# Minibinder design against a Leptospira YdhG-like domain-containing protein

Target sequence (possibly one domain of the protein): MYLFSFIPIPTFIMSSEIYHYIDSQSSIRKERLLSLRTWLIDTFPGIQESMKYKMPTYQLDENWISFASQKNHISIYLCRPDSLKELKKKFPTLLFGKACLNVRDKDSFPLKVIQSSIRSALKPKAKLRIPNEKAESRRKSISKKLFETKSAYRKK

Starting binder sequence: MSREERIEAIDKALDLLAEQLLDLVDNGASDLDLFMKFMEYLAQTDDEFDRETFQEIYEQVFDEAHQ

Structure prediction before any mutation:
Amino acid sequence: MYLFSFIPIPTFIMSSEIYHYIDSQSSIRKERLLSLRTWLIDTFPGIQESMKYKMPTYQLDENWISFASQKNHISIYLCRPDSLKELKKKFPTLLFGKACLNVRDKDSFPLKVIQSSIRSALKPKAKLRIPNEKAESRRKSISKKLFETKSAYRKK
Amino acid sequence: MSREERIEAIDKALDLLAEQLLDLVDNGASDLDLFMKFMEYLAQTDDEFDRETFQEIYEQVFDEAHQ
């Protein structure tokens, strides 16, 4: 006689830090975070789960995403600012930041859009080129951006 | 903390973030290294506008590193 036992945890064991982070959330956030976690692990063999800077973080090769539970929403931070470009064109009414997707508790959870954003962020990309070739040009450009950013912050 | 003290703190944090990211790029760091540095600054505040402001610098450095 063969008895089936209930196996509540899949073969990919959740760390205690990730478990506590997700388990401490409201019911709606817990459901949303678990659905994303389960999909990530099922969809991307070799993905590595860890807690980075108090955020569940999922890394595949040189690419990653992180989840943050904020005051009134979930943020999904993506490794590259350009990963959301096509989705912003398709879904301009969604709450996109420049490198994140924000989903408020009161909004429906756009799972397919989130999954598409993550697939885009986890695609292989070319590595950085020779680092010193444009160093002066980069620093000049960033200095200009810093001035603009600081000026905007002061006005708010 | 006063408004002026907050602005001064953010100005200093932005300078540090930009310098640390640029050093990483200059030293051939990966895109993951840049993101982890950015997350370090995100973890220091709960304010969405602060996080968005840090994100502007991260995004610009990322773009410059991939030109």

The binder has 67 residues and three helices. Helices 1 and 3 lie along a basic target helix running from about A135 to R154. Helix 2 covers a target sheet and nearby loops, around Y53, M55, W64, S66 and Y77, and helix 3 also reaches the target loops at C79 and K98.

All structures here are computed rather than measured, as is each verdict on whether a change strengthens, weakens or maintains binding. Each candidate is made from, and compared with, the best design so far.

## Along the target's basic helix and neighbouring loops

If the binder takes A to I at position 18, D to I at 26 and Q to F at 55, its complex with the target is predicted to form less readily. Binder A18 originally rests against target L146, D26 forms salt bridges with target R138 and R139, and Q55 lies against target A99. Isoleucine cannot pair with arginine, which may contribute, but the candidate has no reliable modelled placement to confirm this.

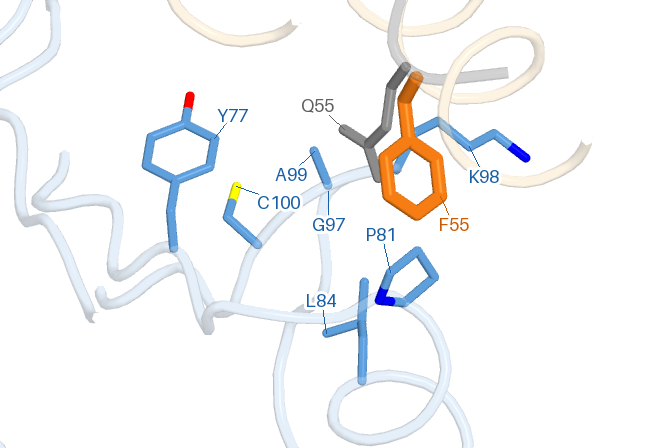
Q to F at position 55, with the old side chain gray, the new one orange and target residues, including Y77, K98 and A99, blue. These views use one predicted model apiece and draw its polar contacts as dashes; the description keeps to bonds found in a majority of the models.

Should I to L at position 10, F to D at 49 and E to D at 56 be adopted, the target is expected to be held more weakly. Binder I10 and F49 both meet target Y153, while E56 hydrogen-bonds to target T149. The new contacts are uncertain, though D49 gives up an aromatic surface and the shorter D56 may fall short of its partner.

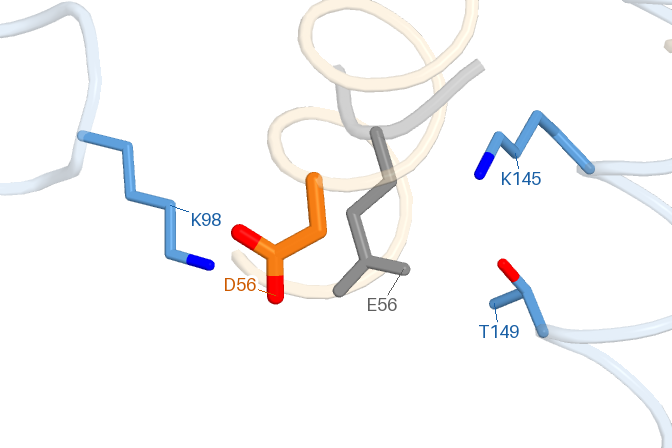
E to D at position 56, near target K98, K145 and T149.

D to V at position 26, D to I at 31 and Q to Y at 67: a predicted impairment. Binder D31 starts without a steady partner and Q67 only grazes target K134. Losing the charge that D26 offers target R138 and R139 is therefore a plausible cause, although how this candidate sits is unresolved.

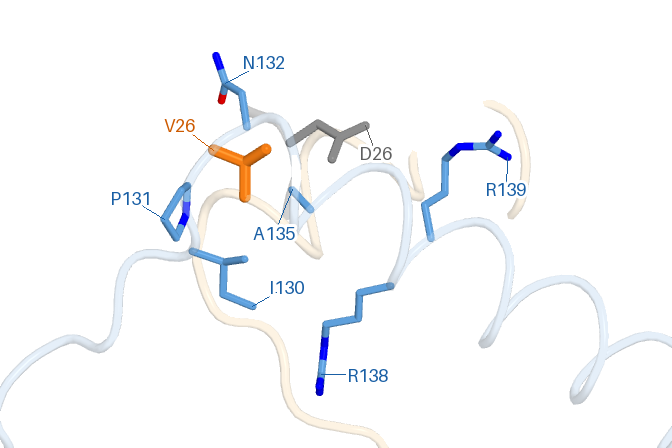
D to V at position 26, near target N132, R138 and R139.

If the binder undergoes F to D at position 49 and Q to R at 55, the modelled complex forms less readily. The ring lying against target Y153 and K156 is removed, and a positive charge arrives beside target A99, close to K98. Either could be unfavourable, and no dependable geometry separates the two.

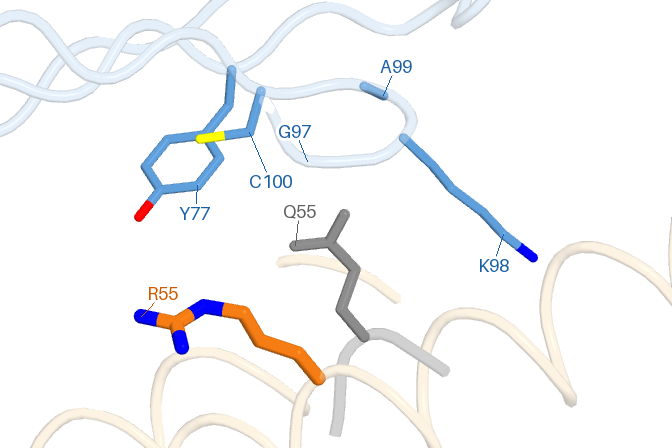
Q to R at position 55, near target Y77, K98, A99 and C100.

Should L to R at position 14, D to N at 15 and Y to V at 58 be adopted, the predicted hold is far weaker. Binder L14 contacts target T149 and K150, and D15 pairs with that lysine, so the changes put a positive charge where a negative one seems suited. Valine also lacks the hydroxyl with which binder Y58, lying against target P81, can bond to the target's C79 backbone. These are inferences from the starting contacts, since the candidate cannot be placed with confidence.

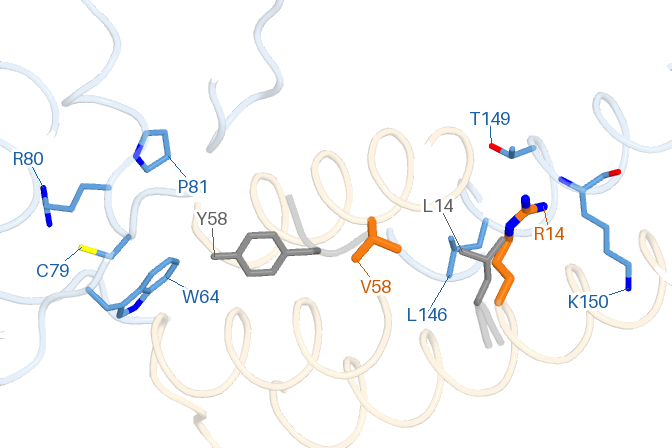
L to R at position 14 and Y to V at 58, with target C79, P81, T149 and K150.

D to L at position 26, E to S at 48 and Y to R at 58: a large predicted impairment. The old side chains bond to target R138 and R139, H73, and the C79 backbone, respectively. No trustworthy arrangement emerges, but disturbing such separate anchors together could account for the size of the drop.

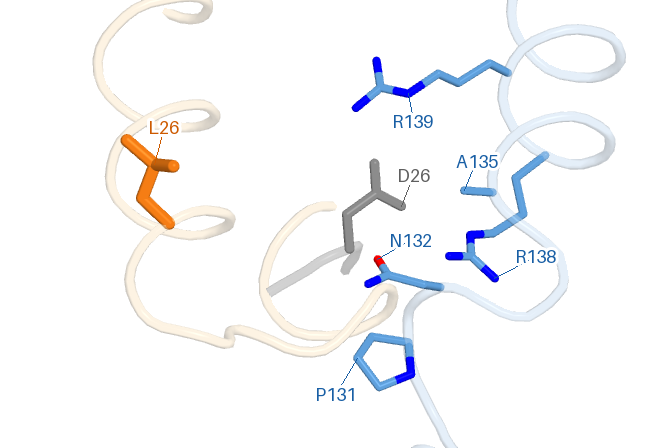
D to L at position 26, overlaid on the earlier design's pose, near target A135, R138 and R139.

With A to R at position 18, D to N at 26 and E to A at 56, the complex is expected to form less readily. A bulky, charged residue replaces the small one facing target L146, and alanine cannot keep the hydrogen bond to target T149. Asparagine retains the shape of binder D26 without its attraction to the target arginines. Where the new side chains settle is unclear.

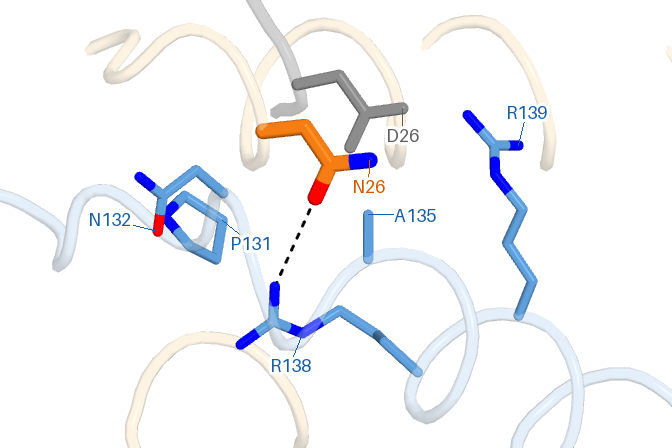
D to N at position 26, near target N132, R138 and R139.

Should D to E at position 23, F to D at 49 and T to S at 53 be adopted, the computed grip loosens. Position 23 keeps the charge that pairs with target R139, whereas binder positions 49 and 53 both lose nonpolar surface that meets target Y153. Poorer cover of that tyrosine is a reasonable guess, without a firm structure to test it.

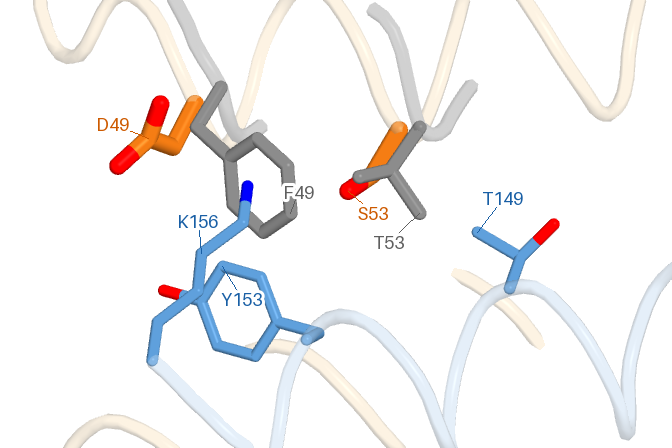
F to D at position 49 and T to S at 53, with target T149, Y153 and K156.

D to R at position 15, L to G at 22 and E to I at 40: a severe predicted impairment, with no settled binding mode. The charge facing target K150 is reversed, the leucine nestled among target R138, R139 and I142 disappears, and the residue against target Y53 becomes branched and nonpolar. Glycine may also destabilise helix 1.

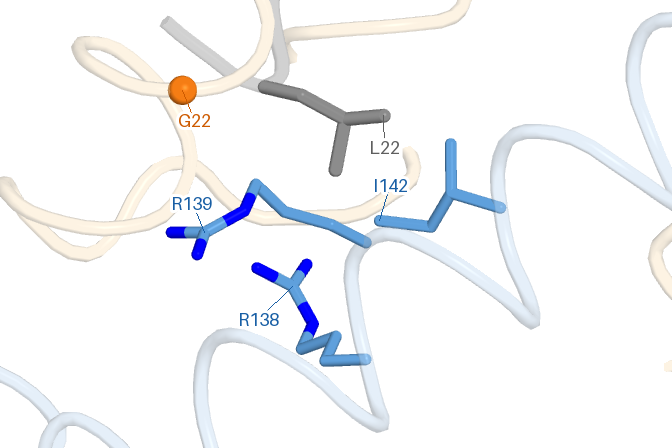
L to G at position 22, with target R138, R139 and I142.

## Helix 2 and the target sheet

If the binder takes F to W at position 35 and H to V at 66, the complex is predicted to form far less readily. Binder F35 fits against target W64 and C79, while H66 only brushes target L128. The larger indole may crowd its site, but the candidate's position is too uncertain to tell. The starting binder is still the best design so far.

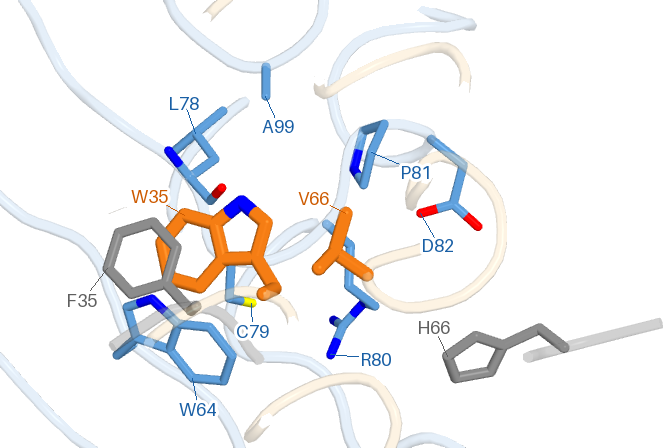
F to W at position 35 and H to V at 66, overlaid on the earlier design's pose, with target W64, C79 and P81.

Should M to Y at position 36 and M to Q at 39 be adopted, the target is predicted to be held far more tightly. Binder M36 leans on target W64, whereas Y36 meets target K52 and Y53. Binder Q39 keeps methionine's contact with target Y53 and M55 and adds hydrogen bonds to target T57 and S66. An amide on a side chain of similar length seems well suited to these hydroxyls, although neither change is tested alone.

Elsewhere, binder D26 gains a backbone hydrogen bond to target N132, D31 a salt bridge to target K127, and A43 contact with target K54. Binder F35, L42 and Q55 lose their packing against target C79, Y77 and A99, respectively. Both changes carry forward into the new best design so far.

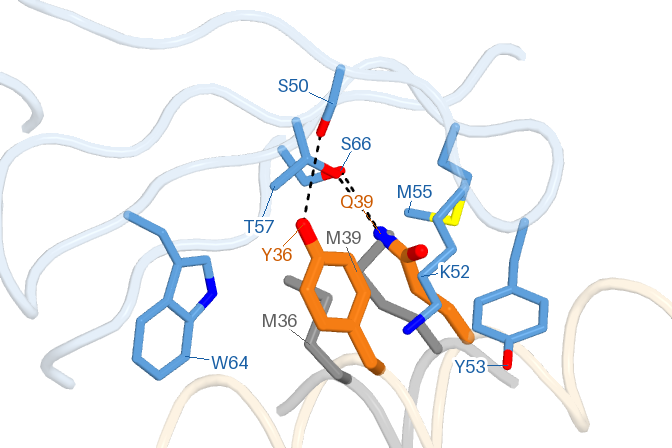
M to Q at position 39 and M to Y at 36, with target K52, Y53, M55, T57, W64 and S66.

I to F at position 10, L to I at 32 and Q to A at 60: a predicted improvement. Binder position 10 still meets target Y153, now ring against ring, and position 32 still meets target Q59 and W64. Alanine largely withdraws from target I142 and K145, which Q60 contacts. Meanwhile binder Y36 trades contact with target Y53 for a hydrogen bond to Q59, binder E64 reaches target I142, and binder T53 and I57 lose target T149 and K145, respectively. The gain may reflect a subtly better fit, but the contacts single out no change. All three are kept.

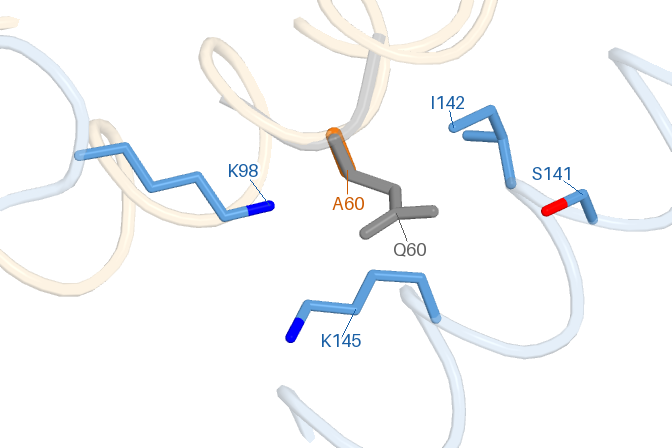
Q to A at position 60, near target S141, I142 and K145.

If this design undergoes F to Y at position 35, Q to M at 39 and F to D at 49, the complex is expected to form far less readily. Binder Y35 keeps its packing and gains a hydrogen bond to target S66. M39 lies against target K52, Y53 and M55 but lacks glutamine's bonds to T57 and S66. Binder D49 leaves target Y153 and forms a salt bridge with K156. The new polar contacts apparently do not repay those losses, and the candidate is dropped.

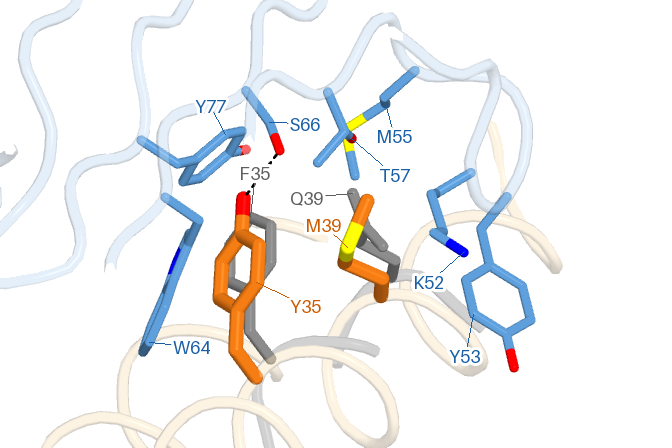
Q to M at position 39 and F to Y at 35, with target M55, T57, W64, S66 and Y77.

Should E to D at position 19, Q to G at 39 and Q to R at 55 be adopted, the modelled hold is much weaker. The shorter D19 loses the salt bridge to target R139. G39 scarcely reaches target Y53 and M55 and loses the bonds to T57 and S66. Binder R55 makes closer contact with target C100, and binder F35 and Y36 pick up target M55 and Y53, seemingly without compensating. The result again fits a role for glutamine at 39.

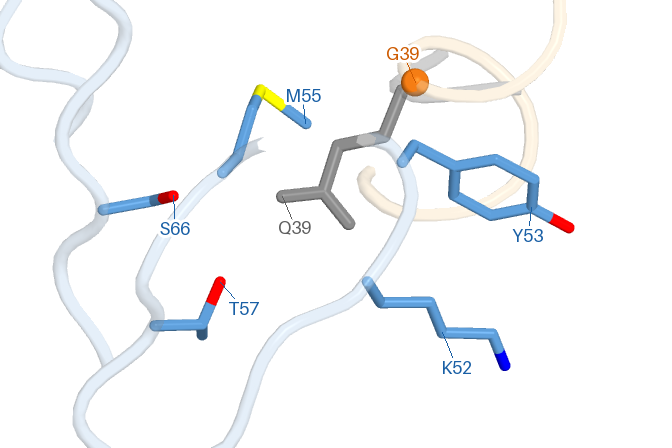
Q to G at position 39, with target Y53, M55, T57 and S66.

## Helix 1 at target R138, R139 and I142

L to S at position 22, F to I at 49 and H to Q at 66: a large predicted impairment. In the best design so far, L22 lies among target R138, R139 and I142, F49 against target Y153 and K156, and H66 against target R129. Small, polar serine probably cannot fill leucine's place, though all three contacts are at risk and no reliable pose shows which survive.

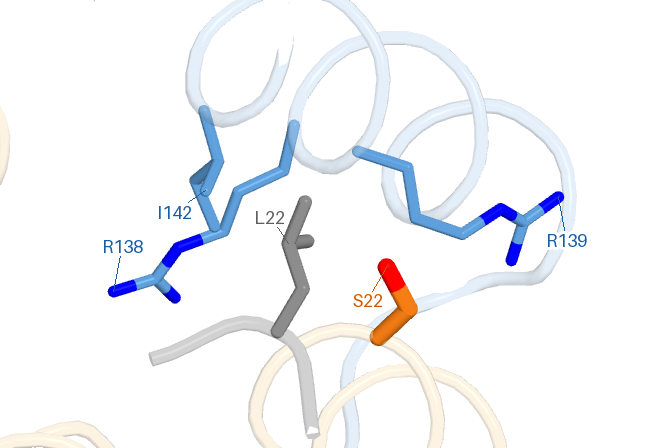
L to S at position 22, with target R138, R139 and I142.

If the binder takes E to D at position 8, L to E at 22 and E to P at 48, the complex is predicted to form far less readily. Position 8 has no steady partner either way. E22 keeps leucine's neighbours and adds a salt bridge to target R138 and a backbone hydrogen bond to R139, while binder P48 loses glutamate's bond to target N72. Binder D26, T53 and E56 also lose their links to target N132, Y153 and T149, respectively. Partly burying a charge may cost more than the bridge returns, or proline may disturb helix 3.

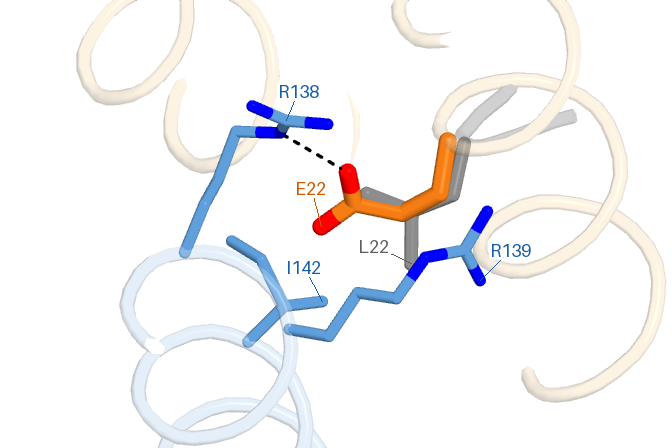
L to E at position 22, with target R138, R139 and I142.

## The whole interface

The best design overall carries I to F at position 10, L to I at 32, M to Y at 36, M to Q at 39 and Q to A at 60. It is predicted to bind far better than the start, with a confidently modelled interface.

Final binder sequence: MSREERIEAFDKALDLLAEQLLDLVDNGASDIDLFYKFQEYLAQTDDEFDRETFQEIYEAVFDEAHQ

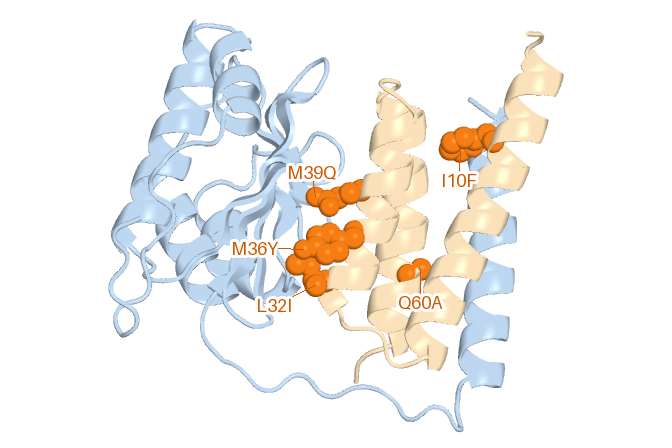
The final complex, with the target pale blue, the binder pale orange and side chains that differ from the start as orange spheres.

On the target sheet, the predictions favor packing combined with hydrogen bonding. The largest gain comes with binder Y36 and Q39 together, which in the final design bond to target Q59 and to T57 and S66, while binder I32 and F35 cover target W64.

Along the target helix, they favor acidic binder residues at 11, 15, 19, 23 and 26, facing the target's arginines and K150. Nonpolar binder L22, I57 and V61 cover target I142 and L146, and aromatic binder F10 and F49 meet target Y153.

They disfavor candidates that remove the charge at binder position 15 or 26, replace L22 with a small or charged residue, give up Q39, enlarge F35, or lose the ring at 49 or 58. Because every candidate combines changes, these are patterns across designs rather than isolated effects of single residues.